# Nanobody substitutions at the surface of a HARE-type helix-turn-helix protein

The starting design is a 116-residue nanobody that sits against a helical face and the C-terminal tail of its target, a bacterial HTH HARE-type domain-containing protein. All structures and outcomes described here are computed predictions, and none has been measured experimentally.

Target sequence: MGEFERFLDFQKAIAEATLETIKRFKQEEAPGPKRTYKLNMVERILRTAGRPLHISEIIEIAQRDFQVTLERDSTVSALVKKVKSGQTFTRTAPNTFSLIKGDGYDW

Starting nanobody: EVQLVESGGGLVQPGRSLTLSCAASGFNFTLYDMGWYRQAPGKQRELVAAIEYRRTIYADSVKGRFTISRDNAKNSIYLQMNSLRPEDTALYYCAARSFNSSKLYWGQGTQVTVSS

In silico complex, binder last:
């Protein structure tokens, strides 16, 4: 009797661990941070334009063409962080951004 | 639910033209990038053309012969295929992804066969 109860306790622990793993896996379908969303929109806009854009142009295109509101100060702050880390974006002039040159094809 | 429905495939002779269509539903079309892939027997699926809002991308093998286009009012993309060759024979798939995700959604495909 004690051996069978120990077996059941072990099986319960395994089932609970499995459920916890499944819950964490399903949570990964949630949207990423708003910063990631904003930067993905900026990337799309810059890739489409094929040239450097001032932040005011980026914000205008996001609102006009995609109905997405980009707040200037937070968007510039997020872009500058990526520029400083050498990822994705480069700054070509004050408040003017471009994609880092290279193969941007990701299909 | 994302749905992509391809049409316009068929059997055609070399040198002729076809237009493929893909009607999309279940998502905000303007926030999605769209494309065409193809798969020939025994080969891996490959990109043919893509359209990211107004930016277009083509595989080298189809440049100058194929044109992708997009109609946001009809939630549709098109592939104009000119000067078709036997090597273009494949199952053609419509593909879609959100600008904010790498996940691709697929249609069921439409067969294009180019033969004498």
């Amino acid at each position: 009797m004690g051996e069978f109860e120990r077996f059941l306790d072990f099986q319960k622990a395994i089932a609970e661990a499995t459920l916890e793993t499944i819950k964490r896996f399903k949570q990964e379908e949630a949207p990423g941070p708003k910063r990631t969303y904003k930067l993905n929109m900026v990337e799309r806009i810059l890739r489409t334009a094929g040239r450097p854009l001032h932040i005011s142009e980026i914000i205008e295109i996001a609102q006009r063409d995609f109905q997405v509101t980009l707040e200037r100060d937070s968007t510039v702050s997020a872009l500058v962080k990526k520029v400083k880390s050498g990822q994705t974006f480069t700054r070509t002039a004050p408040n003017t951004f471009s994609l880092i040159k290279g193969d941007g094809y990701d299909w | 639910e994302v749905q992509l429905v391809e049409s316009g495939g068929g059997l055609v002779q070399p040198g002729r033209s076809l237009t493929l269509s893909c009607a999309a539903s279940g998502f905000n079309f303007t926030l999605y990038d769209m494309g065409w892939y193809r798969q020939a027997p025994g080969k891996q699926r490959e990109l043919v053309a893509a359209i990211e809002y107004r930016r277009t991308i083509y595989a080298d093998s189809v440049k100058g012969r194929f044109t992708i286009s997009r109609d946001n009012a009809k939630n549709s993309i098109y592939l104009q295929m000119n000067s078709l060759r036997p090597e273009d024979t494949a199952l053609y798939y419509c593909a879609a992804r959100s600008f904010n995700s790498s996940k691709l959604y697929w249609g069921q495909g439409t067969q294009v066969t180019v033969s004498s």

Numbering is sequential along each chain and follows no antibody scheme. Target Trp107 lies among binder Asp33, Tyr37, Leu47, Ala50, Glu52, Arg97 and Leu104. Salt bridges join binder Asp33, Glu52 and Arg97 to target Arg44, Arg47 and Asp106, respectively. On the helices, binder Tyr53 in CDR2 covers target Thr48, Asp65 and Phe66, while binder Phe99 in CDR3 rests on target Tyr37, Asn40, Met41 and Arg44. Each mutant is compared with its parent, the best design at that point.

## 1. L31Y, E52D and R55F

Together, L31Y, E52D and R55F are expected to reduce affinity sharply. In the parent, Leu31 touches target Phe66, Glu52 engages target Arg47 and Trp107, and Arg55 lies against target Arg47. The mutant cannot be placed reliably, so its contacts are unknown and no single substitution can be blamed. The parent is retained.

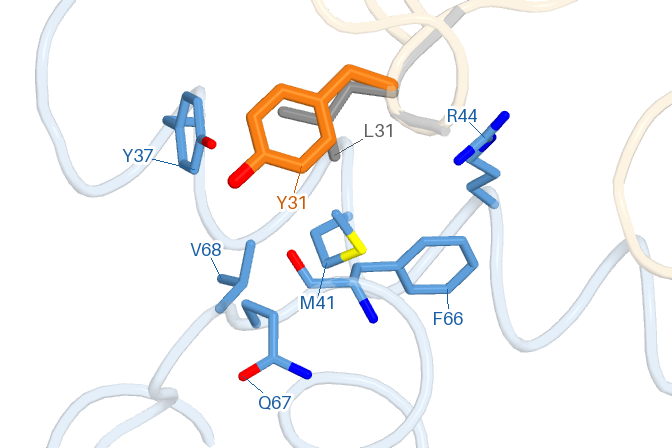
L31Y is overlaid on the parent's pose near target Met41, Arg44 and Phe66, with the old side chain gray, the new one orange and target residues blue. The close-ups each come from a single predicted structure, whose polar contacts are dashed; the text counts only contacts that most of the models share.

## 2. Y32L

Y32L is expected to leave affinity about the same and is not adopted. This CDR1 residue hydrogen bonds to target Arg44 through its backbone, and leucine keeps that bond, suggesting that the aromatic ring contributes little in this pose.

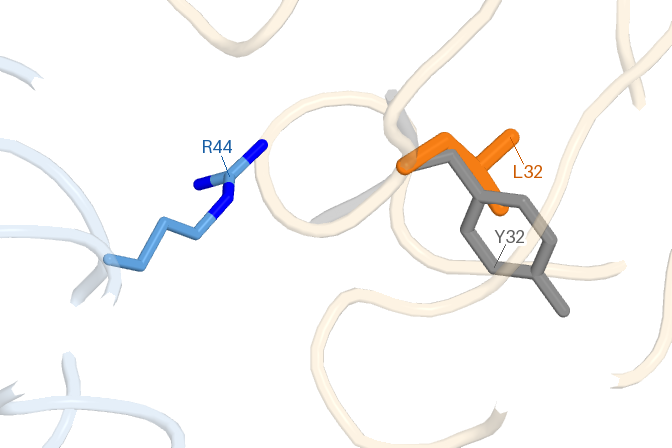
Y32L is shown beside target Arg44.

## 3. L31W

The L31W substitution is expected to hurt, so the parent stands. Whereas leucine contacts target Phe66, tryptophan lies on target Tyr37, Asn40, Met41 and Arg44, and the nanobody shifts. Binder Arg54 gains a salt bridge to target Asp65, but binder Glu52 loses its bridge to target Arg47 and binder Leu47 leaves target Tyr105. The bulky indole may fit only at the cost of contacts elsewhere.

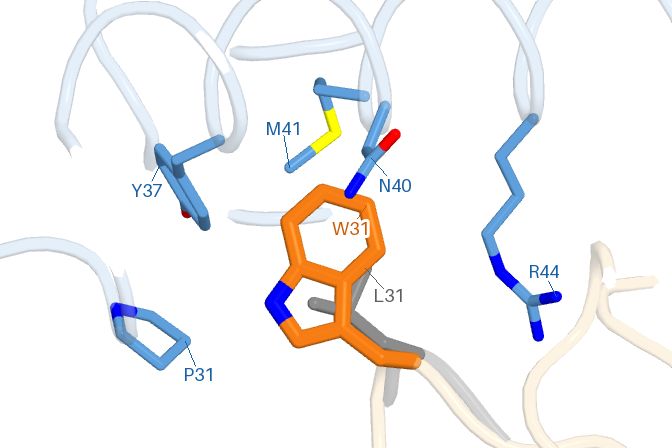
L31W is shown near target Tyr37, Asn40, Met41 and Arg44, with the parent overlaid on the new pose.

## 4. A50I

A50I is expected to reduce affinity and is set aside. Either side chain at this CDR2 position touches target Trp107, but with isoleucine, framework Leu47 of the binder loses its contact with that ring. The backbone bond from binder Thr30 to target Arg44 also disappears. A larger, branched residue probably crowds the pocket around the tryptophan.

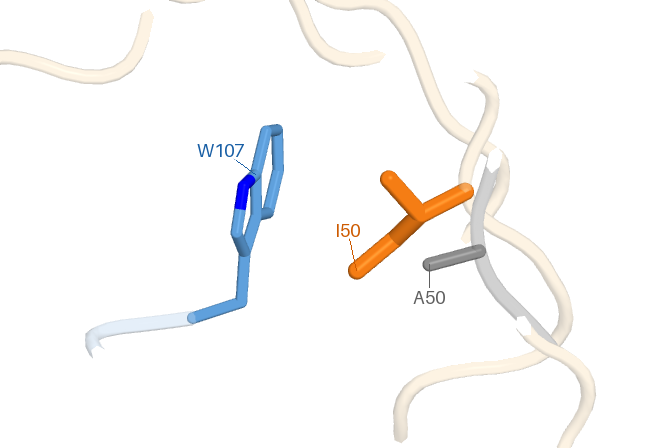
A50I is shown against target Trp107.

## 5. E52L

A large loss of affinity is expected from E52L, which is discarded. In the parent's CDR2, Glu52 pairs with target Arg47 and both touches and hydrogen bonds to target Trp107. Leucine can supply neither polar interaction, a plausible cause of the loss, although the mutant has no dependable pose to confirm it.

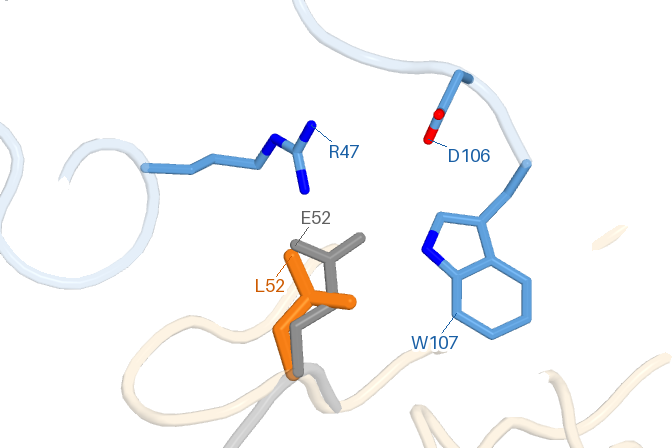
E52L is overlaid on the parent's pose beside target Arg47, Asp106 and Trp107.

## 6. S102K

S102K is expected to enhance affinity. Serine at this CDR3 position has no persistent partner, whereas the longer, positive lysine forms a salt bridge with target Asp106. Binder Asn100 also gains a backbone hydrogen bond to target Asn40. These gains appear to outweigh the lysine's proximity to positive target Arg47 and the loss of that arginine's bridge to binder Glu52. The mutant becomes the parent.

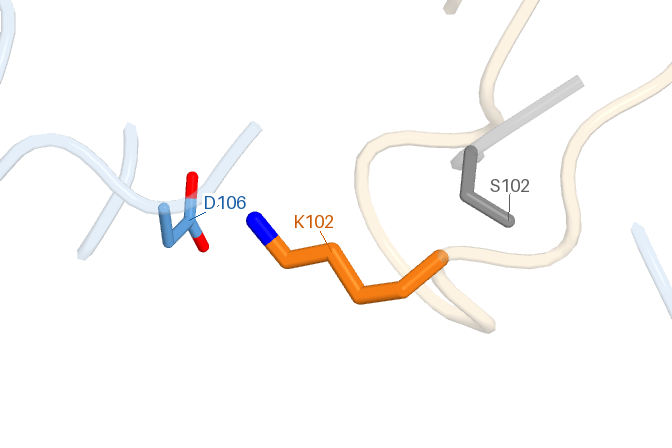
S102K is shown with target Asp106.

## 7. S98N

Little change in affinity is expected from S98N. In CDR3, serine only grazes target Glu28, and asparagine finds no lasting contact, consistent with a peripheral position. The bridge between binder Glu52 and target Arg47 returns without evident benefit, and the parent keeps Ser98.

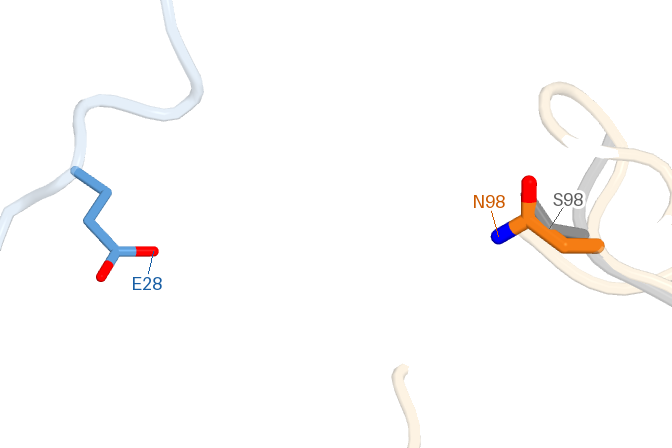
S98N is shown with target Glu28.

## 8. Y32I

Y32I is expected to hurt and is not carried forward. The backbone bond to target Arg44 persists, and binder Glu52 regains its bridge to target Arg47, so the contacts do not explain the decline. Leucine was tolerated in the earlier parent; isoleucine, which branches closer to the backbone, may suit the loop less well.

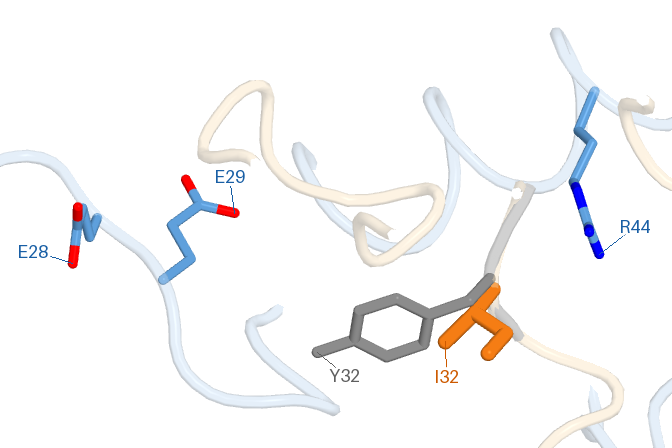
Y32I is shown near target Glu28, Glu29 and Arg44.

## 9. R97K

The R97K mutant is expected to have reduced affinity, leaving the parent in place. Lysine preserves this CDR3 position's contact with target Trp107 and its hydrogen bond to the backbone of target Asp106, but loses the salt bridge to that aspartate. Binder Arg55 also comes off target Arg47. In this setting, arginine's longer reach may be needed for the charge pair.

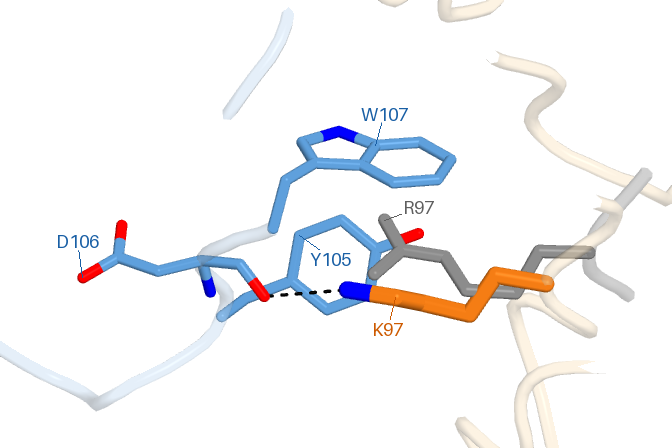
R97K is shown beside target Tyr105, Asp106 and Trp107.

## 10. R55W

R55W is expected to reduce affinity and is dropped. It removes a CDR2 positive charge from beside target Arg47, lays a ring against that residue and target Tyr105, and restores the salt bridge of binder Glu52. However, binder Arg97 loses its hydrogen bond to the backbone of target Asp106. The large ring may disturb how the target's tail is held.

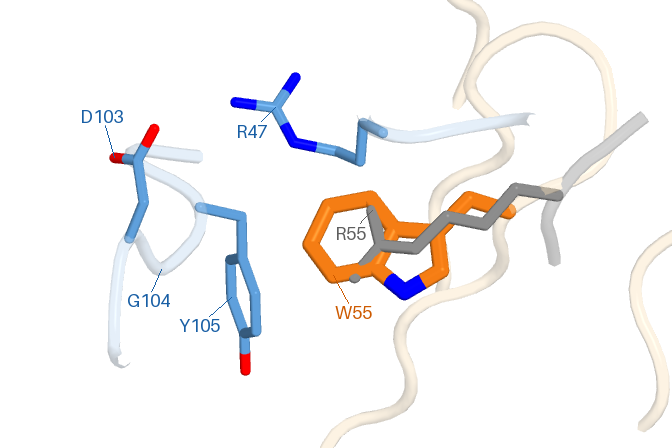
R55W is shown near target Arg47, Asp103, Gly104 and Tyr105.

## 11. S101Y

S101Y is expected to hurt severely, and the parent is kept. Binder Ser101 has no stable contact with the target, and the mutant's placement is uncertain, so contacts offer no explanation. One possibility is that CDR3 cannot accommodate an aromatic ring here without changing shape.

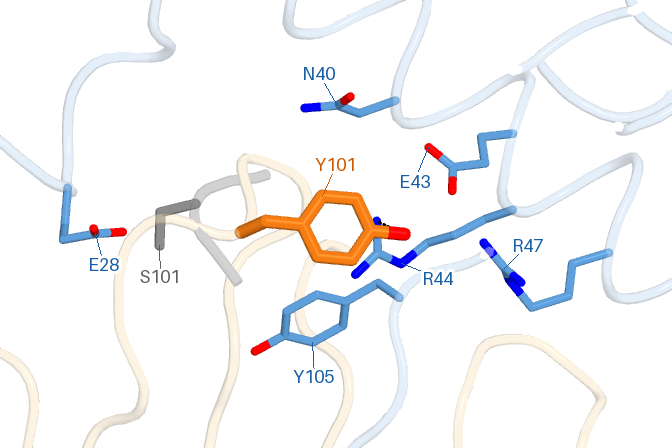
S101Y is shown with target residues including Asn40, Glu43, Arg44 and Arg47.

## 12. E52G

E52G is expected to reduce affinity greatly and is rejected. In this parent, Glu52 lies near the like charge of target Asp106 and lacks the bridge to target Arg47, yet still touches and hydrogen bonds to target Trp107. Glycine removes the side chain, and no trustworthy pose emerges. Taken with E52L, this suggests that the interaction with the tryptophan matters more than the salt bridge.

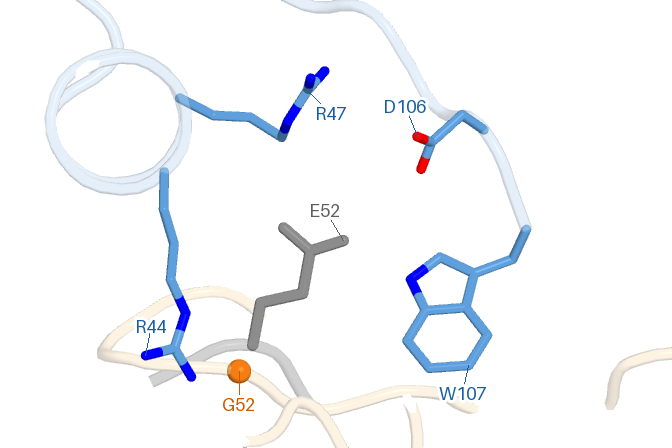
E52G is overlaid on the parent's pose near target Arg44, Arg47, Asp106 and Trp107.

## 13. R97N

Lower affinity is expected with R97N, so it is not kept. Like lysine, asparagine retains the contacts with target Trp107 and the Asp106 backbone but gives up the salt bridge. The backbones of binder Thr30 and Tyr32 also release target Arg44. New contacts, including binder Leu31 with target Tyr37 and binder Tyr53 with target Arg44, apparently do not compensate.

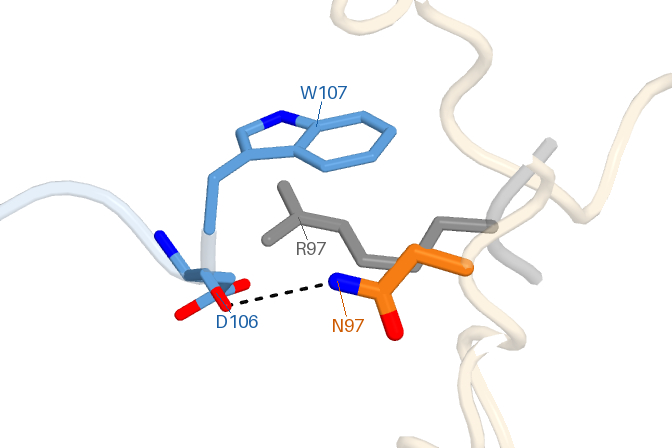
R97N is shown beside target Asp106 and Trp107.

## 14. R55V

R55V is expected to help, and it joins S102K in the parent. Valine removes the positive charge next to target Arg47 and settles against target Thr48 and Tyr105. Binder Glu52 recovers its salt bridge, although binder Leu104 loses touch with target Trp107. Because tryptophan also removed the charge and restored the bridge, valine's advantage probably depends on its compact shape.

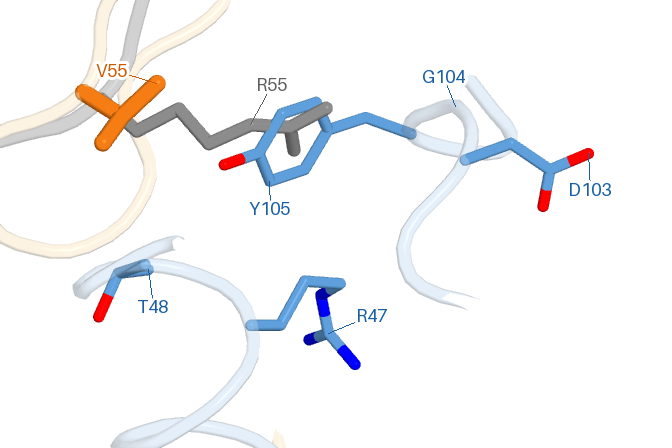
R55V is shown near target Arg47, Thr48 and Tyr105.

## 15. R54K

Affinity is expected to be essentially unchanged by R54K. Both side chains put a CDR2 positive charge near target Arg64, so any repulsion presumably remains. Binder Glu52 is no longer close to target Asp106, with no apparent gain, and the parent retains Arg54.

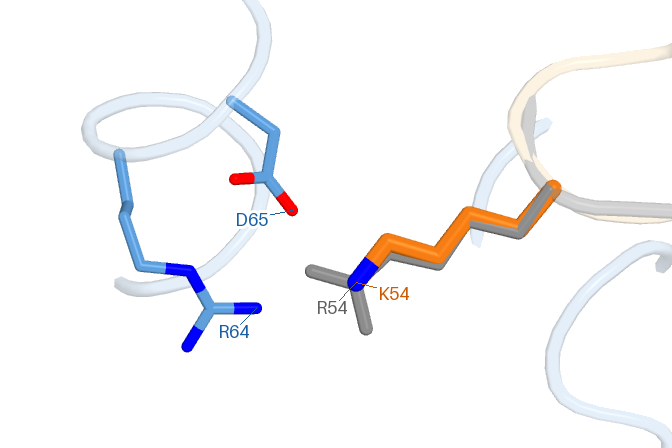
R54K is shown beside target Arg64 and Asp65.

## 16. L31F, R97K and N100G

The combination of L31F, R97K and N100G is expected to enhance affinity. Binder Leu31 only brushes the target in the parent, whereas phenylalanine rests on the hydrophobic target residues Phe66 and Val68. Binder Lys97 keeps its hold on target Trp107 and the Asp106 backbone, but lacks the salt bridge and approaches positive target Arg44. Glycine gives up binder Asn100's contact with target Tyr37 and its hydrogen bonds to target Asn40.

The nanobody also repositions: its Tyr53 reaches target Arg44 and Ile45, its Arg54 meets target Thr48, and its CDR1 backbone bonds to target Arg44 are lost. Better packing on the helices may outweigh the lost polar contacts. No one substitution can be credited, and R97K alone was unfavorable in an earlier parent. All three pass into the new parent.

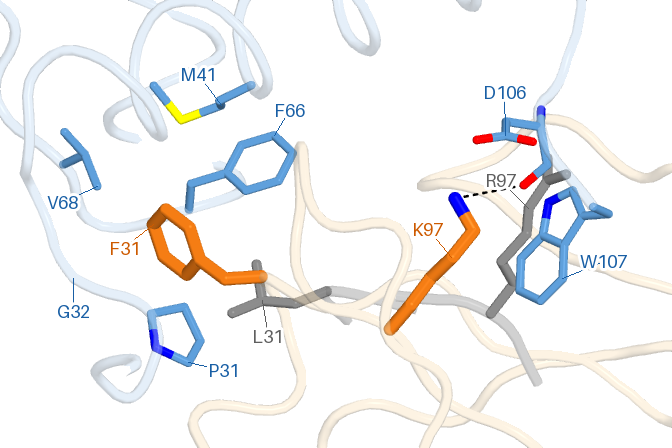
L31F and R97K are shown with target residues including Phe66, Val68, Asp106 and Trp107.

## 17. S98L, K103D and L104P

Combined, S98L, K103D and L104P are expected to reduce affinity, and none is adopted. Binder positions 98 and 103 make no sustained target contact before or after the change. Leu104 touches target Trp107 in this parent, and proline does not. That loss could explain the result, but so could proline's backbone constraint or the charge reversal within CDR3.

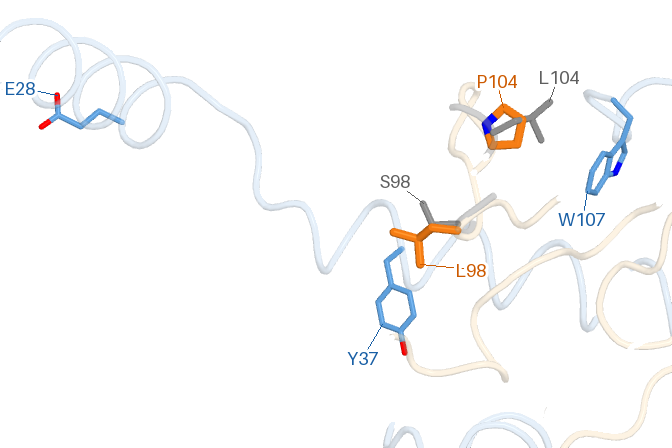
S98L and L104P are shown with target Glu28, Tyr37 and Trp107.

## The resulting design

Mutant 16 is the best design overall, carrying L31F, R55V, R97K, N100G and S102K. It is predicted to bind far better than the starting nanobody, though confidence in its modelled interface is only moderate.

Final nanobody: EVQLVESGGGLVQPGRSLTLSCAASGFNFTFYDMGWYRQAPGKQRELVAAIEYRVTIYADSVKGRFTISRDNAKNSIYLQMNSLRPEDTALYYCAAKSFGSKKLYWGQGTQVTVSS

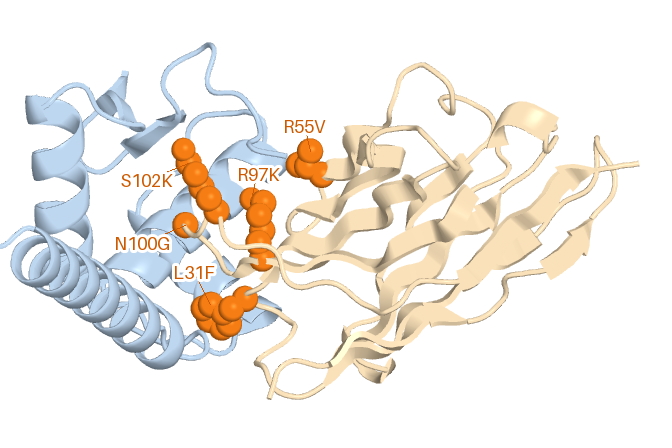
The whole final complex is shown with the target pale blue, the binder pale orange and the side chains that differ from the start as orange spheres.

## What the target wants from a binder

The predictions favor a close-fitting pocket for target Trp107, lined by binder Asp33, Tyr37, Leu47, Leu104 and a small residue at position 50. Binder Glu52 supplies a hydrogen bond to the tryptophan, and the acidic Asp33 and Glu52 complement target Arg44 and Arg47. Near target Asp106, long basic side chains are favored at binder positions 97 and 102. Arginine is preferred at 97 in single comparisons, with lysine succeeding only alongside L31F and N100G.

On the helices, the favored design places the aromatic binder residues Phe31, Tyr53 and Phe99 around target Phe66, and a compact, uncharged Val55 against target Arg47, Thr48 and Tyr105. The predictions argue against replacing binder Glu52, and against tryptophan at 31 or 55, isoleucine at 32 or 50, and tyrosine at 101.